Client: The target is restriction endonuclease subunit S from Lactobacillaceae, possibly just one domain of it: MGQIARIQGGGTPDSKNKDYWDGDINWFTPTEVGHSVFLNESRIKITKNGLDHSSAKLMPKDSILMTSRAGVGSMGILNEPAATNQGFQSFILKSVYPYFIYAMQPIISKIANKLASGSTFTEISGTEVKKISIAIPLDEAEQKSVGRMAKVLDDTIAAN

The starting design is a 63-residue minibinder: MIVETKEIKFESFTVRFSLTDKNDLSMEIFDDGKLLDKKEAKITSGEVANAISSIEKHKEVNI

Predicted complex (target, then binder):
């Protein structure tokens, strides 16, 4: 995973500083992920000041959010830039079709949960996520073919 | 009856798409031969054409 994506953790601005909250920057928590393929707006938003004064990092559109605790491996694709709290180890993709990675969620989640099973709380670190070794022998056209077929299924299932 | 199938194999995993003559599209993921996950839905005739086109276009490009 580290060769095809940058692994990005989250952060929480100081909850006592009102200047950090109720802004216009999306900030997701784990409960908002795993219910739909695409993520649009978060329930809670932070300000630029909150972003700049915390470990939170803004991730671009098409990044894949992945929960790192309380249900390791739930995923969503960003439709807009966003940050997250600490319950995530997310993928800023380099040279891979985003929906292909999302479609591989059952594989990635299985590996992530196996790596996380050694702790008191089921949780995976950014270092452990980088060690998820999936050789992707597919060129970009194959990635798009697989991803697009998976999307047809997801869209049809959601419509029913 | 399955009329189209496509498999992608990497490491211990296999991803298989299957389309039936009744327009059922499925995606199965196997880990070392064991079913890990399956998605299935009946798709429309337009979606069937897109699925077949995606399979055929890719095969032609990868020759």
């Amino acid at each position: 995973m580290g060769q095809i994506a940058r692994i990005q953790g989250g952060g929480t601005p100081d909850s006592k500083n009102k200047d950090y909250w109720d802004g216009d920057i999306n900030w997701f928590t784990p409960t908002e992920v795993g219910h739909s393929v695409f993520l649009n707006e978060s329930r809670i938003k932070i300000t630029k000041n909150g972003l700049d004064h915390s470990s939170a990092k803004l991730m671009p559109k098409d990044s894949i959010l992945m929960t790192s605790r309380a249900g390791v491996g739930s995923m969503g694709i960003l439709n807009e830039p966003a940050a997250t709290n600490q319950g995530f180890q997310s993928f800023i993709l380099k040279s891979v079709y985003p929906y292909f990675i999302y479609a591989m969620q059952p594989i990635i989640s299985k590996i992530a949960n196996k790596l996380a099973s050694g702790s008191t709380f089921t949780e995976i670190s950014g270092t452990e996520v980088k060690k998820i070794s999936i050789a992707i022998p597919l060129d970009e056209a194959e990635q798009k073919s697989v991803g697009r077929m998976a999307k047809v299924l997801d869209d049809t299932i959601a419509a029913n | 009856m399955i009329v189209e199938t496509k498999e992608i194999k990497f490491e211990s995993f296999t991803v298989r798409f299957s389309l039936t003559d009744k327009n059922d599209l499925s995606m199965e993921i196997f880990d070392d031969g064991k079913l890990l996950d399956k998605k299935e839905a009946k798709i429309t005739s337009g979606e069937v054409a897109n699925a077949i086109s995606s399979i055929e276009k890719h095969k032609e490009v990868n020759i």

Where does it sit?

Consultant: Its strands lie across the target's helices, covering a largely hydrophobic surface that includes Met104, Pro106, Ile107, Val146, Met149 and Leu153. The binder's Asp31 and Lys39 form salt bridges with the target's Lys110 and Asp154. Every structure and binding effect here is computed, not measured.

Client: What does L25I/E47S do to the binder?

Consultant: Predicted binding is weaker. Ile25 keeps the strand's contact with the target's Leu153 and adds Met149, but the short Ser47 loses the loop's packing on Val152. The binder's Met27 also leaves Ala103. These losses may outweigh the gains, and the starting design stays.

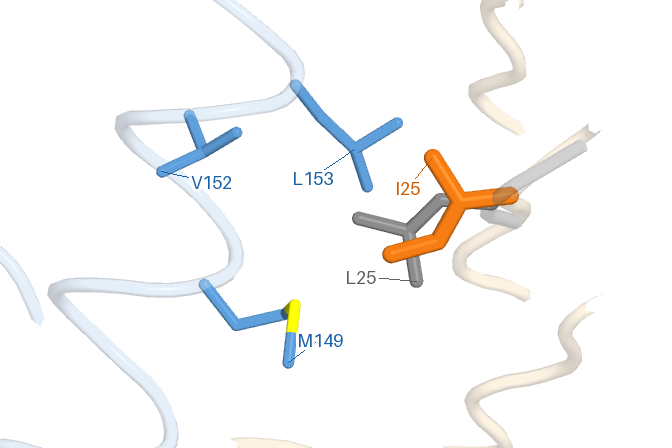
L25I near the target's Met149, Val152 and Leu153, with the old side chain gray, the new one orange and target residues blue. Dashes in these pictures mark polar contacts in a single prediction; the description keeps to bonds found in a majority of the models.

Client: And F13Y/M27I/D37Y/K39Y?

Consultant: This mutant is expected to reduce affinity sharply. It has no reliable pose, so its contacts are unknown. It adds a hydroxyl where Phe13 meets the target's Ile107 and Ile111 and removes Lys39's charge, either of which could be costly.

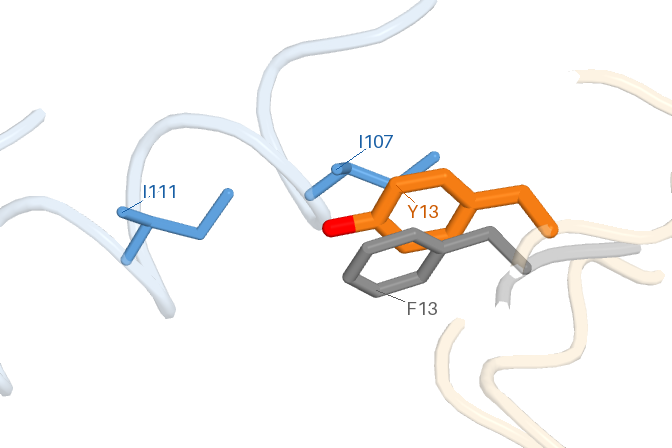
F13Y overlaid on the earlier pose, beside the target's Ile107 and Ile111.

Client: What about E11K/L25V/K39G/I55L?

Consultant: It is predicted to diminish binding. Lys11 gains a hydrogen bond to the target's Ser133, and Leu55 moves from Met149 to Pro137 and Val146. However, Val25 only grazes Leu153, and Gly39 gives up the salt bridge and most of the contact with Ile157. Shrinking these two strand residues plausibly leaves the helix poorly covered.

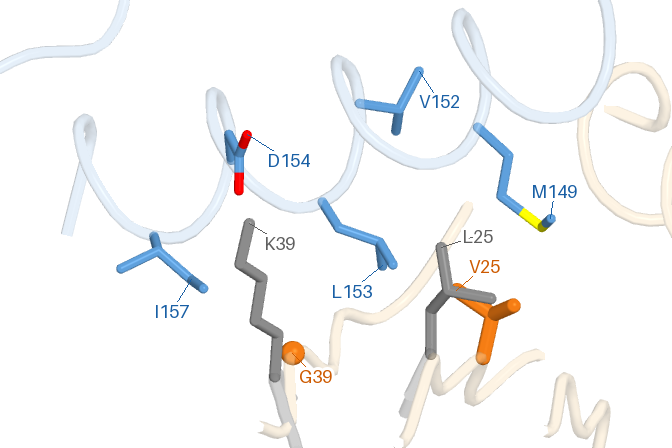
K39G and L25V near the target's Met149, Leu153, Asp154 and Ile157.

Client: How does S26F/D31K/H58W/N62R fare?

Consultant: It scores far below the starting design, and its placement is uncertain. Lys31 would bring a positive charge toward the target's Lys110, and Trp58 replaces a histidine hydrogen-bonded to Glu142. No single substitution can be blamed.

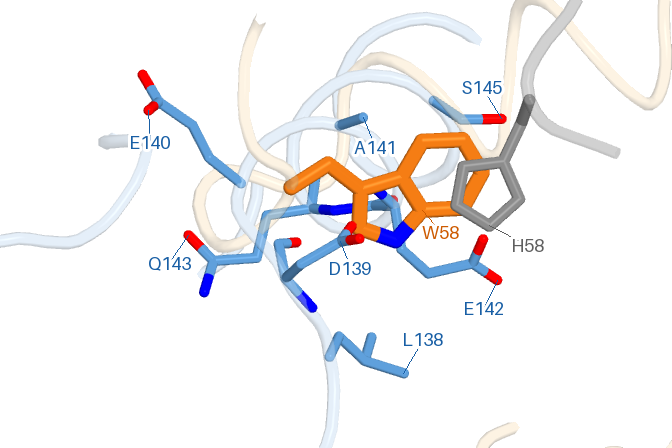
H58W overlaid on the earlier pose, near the target's Leu138, Glu142 and Ser145.

Client: And I8N/F17V/A41V/I43G?

Consultant: Predicted binding drops, with no dependable pose. Ile8, Phe17 and Ile43 normally cover the target's Val146, Met149 and Val152. Polar or smaller replacements probably bury less of that nonpolar surface.

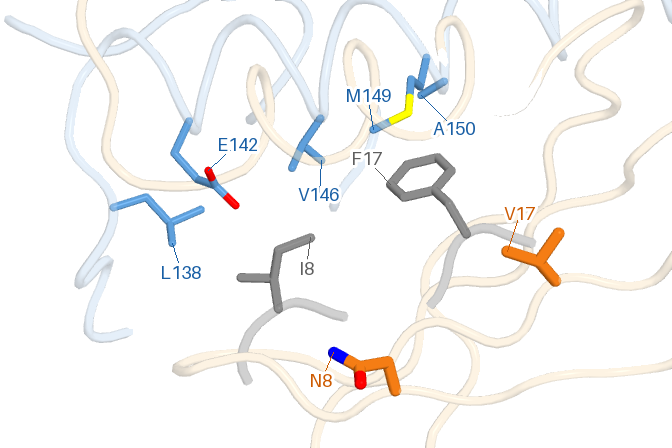
F17V and I8N overlaid on the earlier pose, near the target's Val146 and Met149.

Client: What happens with K39H/A51F?

Consultant: It is expected to reduce affinity greatly, and the binder cannot be placed with confidence. Histidine, shorter and mostly neutral, is an unlikely substitute for lysine opposite the target's Asp154. Phe51 might also crowd a loop where alanine just brushes Met149.

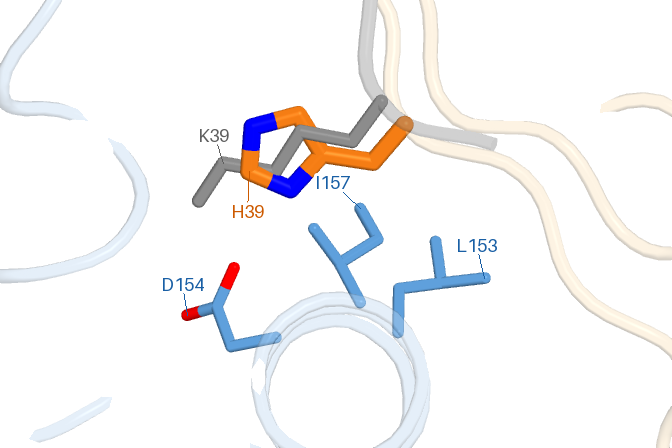
K39H beside the target's Leu153, Asp154 and Ile157.

Client: And F13L/V15W/S26W/A41M?

Consultant: Predicted binding is much weaker, and the pose is unresolved. Val15 and Ala41 already reach the target's Met104 and Thr156, so bulkier residues may not fit. Leu13 also removes the ring lying on Ile107 and Ile111.

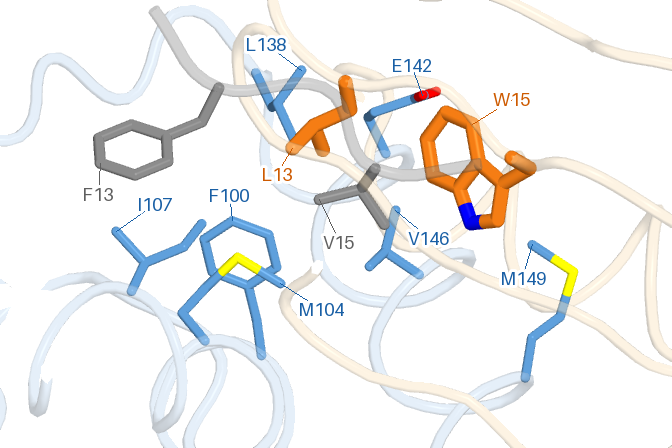
V15W and F13L overlaid on the earlier pose, near the target's Phe100, Met104 and Ile107.

Client: What about K9L/F17L/K39I/K42G?

Consultant: This mutant scores well below the start and yields no trustworthy pose. It removes both the ring on the target's Val146 and Met149 and the charge facing Asp154. Glycine could additionally loosen the binder's fourth strand.

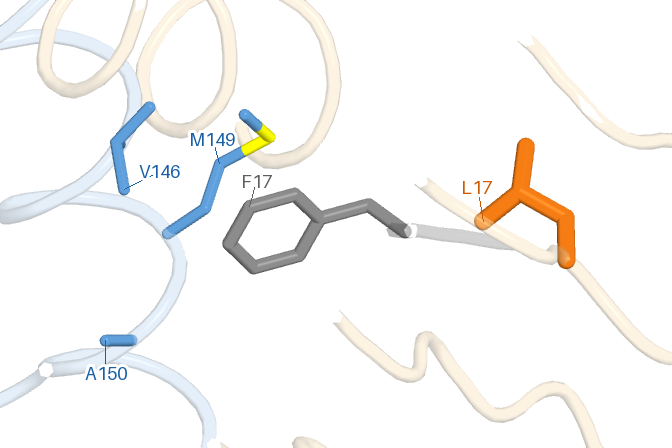
F17L overlaid on the earlier pose, beside the target's Val146, Met149 and Ala150.

Client: How about L25I/K39N?

Consultant: It is predicted to diminish binding severely, leaving the placement unclear. The earlier Ile25 mutant keeps a pose, so suspicion falls on Asn39, which is short and uncharged where lysine spans the target's Asp154 and Ile157.

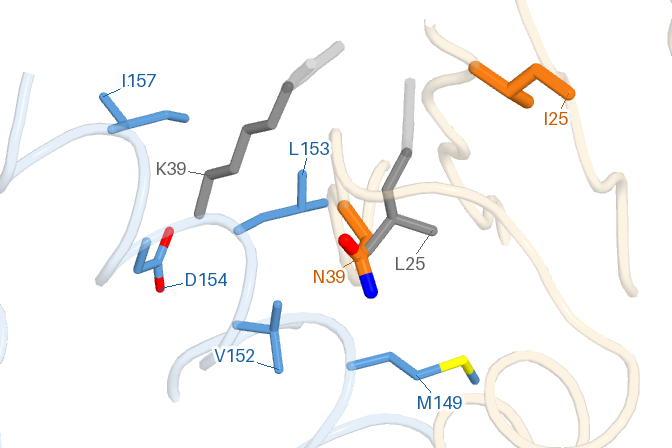
L25I and K39N overlaid on the earlier pose, near the target's Leu153, Asp154 and Ile157.

Client: And D37W/K39M?

Consultant: Predicted binding is essentially unchanged, so neither substitution is kept. Trp37 rests on the target's Pro106, as aspartate does. Met39 loses the salt bridge but lies along Leu153, Asp154 and Ile157. A long, flexible chain may therefore make up for the missing charge, though Trp37 could be compensating too.

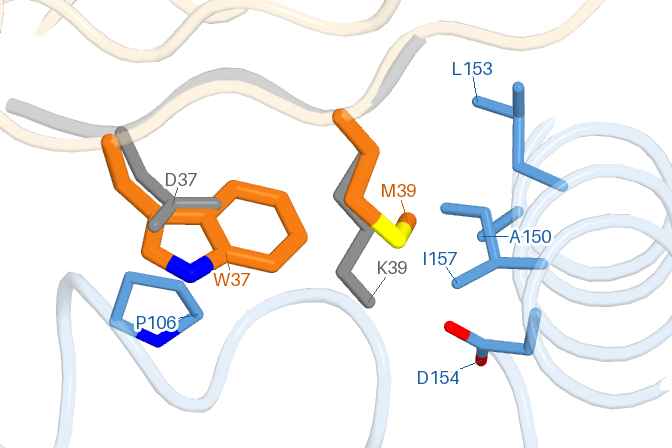
K39M and D37W near the target's Pro106, Leu153, Asp154 and Ile157.

Client: What does F17V/D31Q/K39R/I55V do?

Consultant: It is expected to reduce affinity substantially, and no pose is convincing. Arg39 preserves the charge, but Gln31 cannot form a salt bridge with the target's Lys110, and both valines shorten side chains that touch Met149. Arginine itself cannot be judged from this combination.

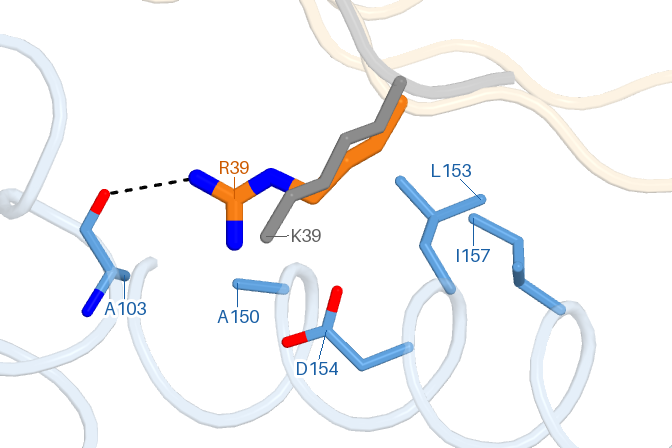
K39R near the target's Leu153, Asp154 and Ile157.

Client: And I8L/F10Y/M27F/E40M?

Consultant: It scores far below the start, without a settled pose. Phe10 sits against the target's Met104, Ile107 and Ile134, where a hydroxyl could be awkward to bury. Phe27 may be too bulky over Ala103.

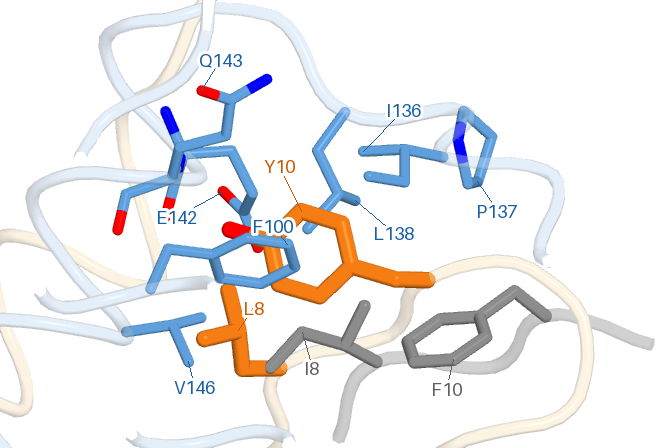
F10Y and I8L overlaid on the earlier pose, near the target's Phe100, Ile136 and Val146.

Client: What about L36K/E40D?

Consultant: Predicted binding stays about level, and the starting design is retained. Lys36 replaces packing on the target's Pro106 and Lys110 with a like charge near Lys110, while position 40 remains marginal. The contacts don't explain why this costs so little.

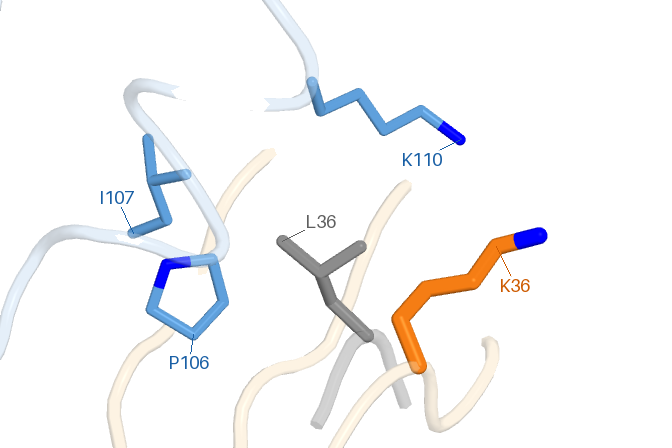
L36K beside the target's Pro106, Ile107 and Lys110.

Client: And D37M/E56D?

Consultant: This mutant is predicted to boost binding and becomes the best design so far. Met37 offers the target's Pro106 a nonpolar partner in place of a carboxylate, and Asp56 lightly touches Glu142. Nearby, the binder's Lys57 gains a backbone hydrogen bond with Leu138, and His58 packs against Ala135. Better seating of this segment may contribute, but the two substitutions cannot be separated.

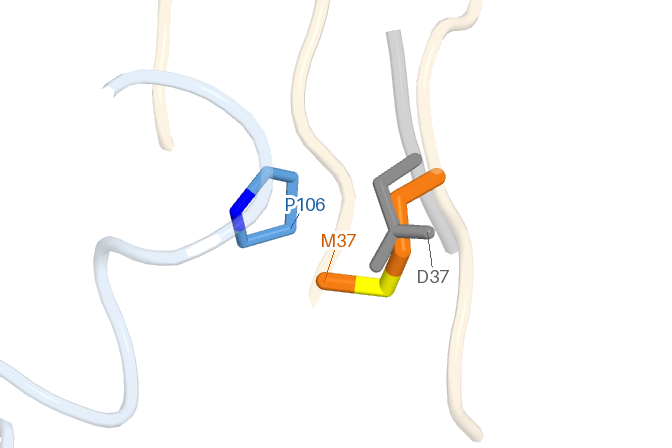
D37M beside the target's Pro106.

Client: What does adding K39P/E60F do?

Consultant: Predicted binding is far weaker than for the best design so far, so both are dropped. There is no reliable pose to inspect. Proline removes the salt bridge to the target's Asp154 and may distort the strand. The effect of Phe60, where glutamate skims Ile134 and Ala135, is unclear.

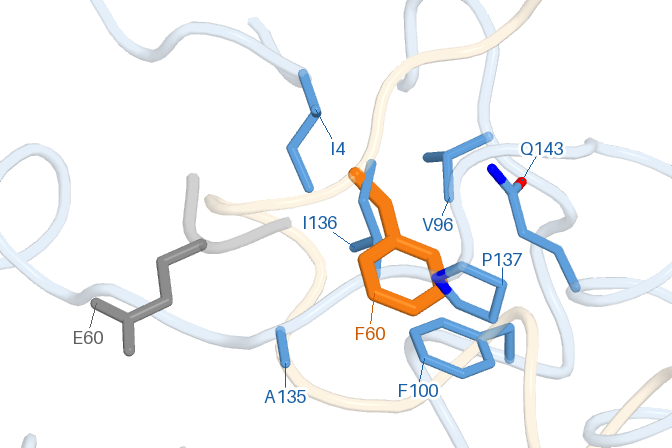
E60F overlaid on the earlier pose, near the target's Ile4, Phe100, Ala135 and Ile136.

Client: And T44V/I52V/K57D/H58Y, also on top of D37M/E56D?

Consultant: It is expected to enhance affinity, and all four are kept. Tyr58 extends histidine's contact with the target's Ala135 to Phe100, Ile136, Pro137 and Glu142, and hydrogen-bonds to Glu142. A large ring with a polar tip seems well suited to this mixed surface. Asp57 retains the backbone bond to Leu138, Val52 stays on Met149, and Val44 makes no lasting contact. Tyr58 is the likeliest contributor, though no mutant isolates it.

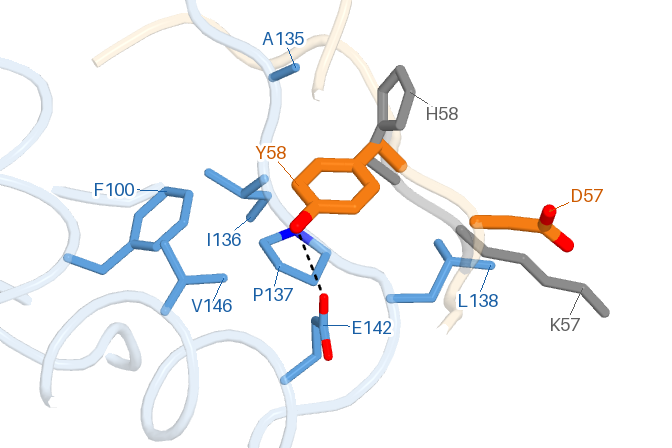
H58Y and K57D near the target's Phe100, Ala135, Pro137, Leu138 and Glu142.

Client: Which design is best overall?

Consultant: The one carrying D37M/T44V/I52V/E56D/K57D/H58Y, which has a confidently modelled interface and much stronger predicted binding than the start: MIVETKEIKFESFTVRFSLTDKNDLSMEIFDDGKLLMKKEAKIVSGEVANAVSSIDDYKEVNI

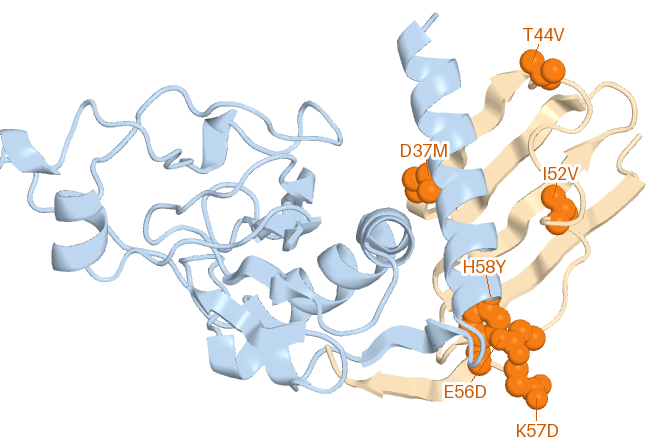
The final complex, with the target pale blue, the binder pale orange and side chains that differ from the start as orange spheres.

Client: So what does this target want from a binder?

Consultant: The predictions favor a broad hydrophobic face. The binder's Phe13, Val15, Ile29 and Met37 cover the target's surface from Met104 to Ile111, while Ile8, Phe17, Leu25 and Ile43 cover Val146, Met149, Val152 and Leu153. At the edges, they favor Asp31 opposite the target's Lys110 and a long, flexible residue at 39 beside Asp154 and Ile157, either lysine or possibly methionine.

They also favor tyrosine at 58, reaching the target's Phe100 and Glu142. Around it, the binder's residues 57, 59, 61 and 63 pair backbone to backbone with the target's Leu138, Ile136, Ile134 and Ile132.

They disfavor shrinking the central hydrophobic residues, adding bulk where small ones already fit, and placing short or rigid residues at 39. Those cautions come from combined substitutions, so each is an inference.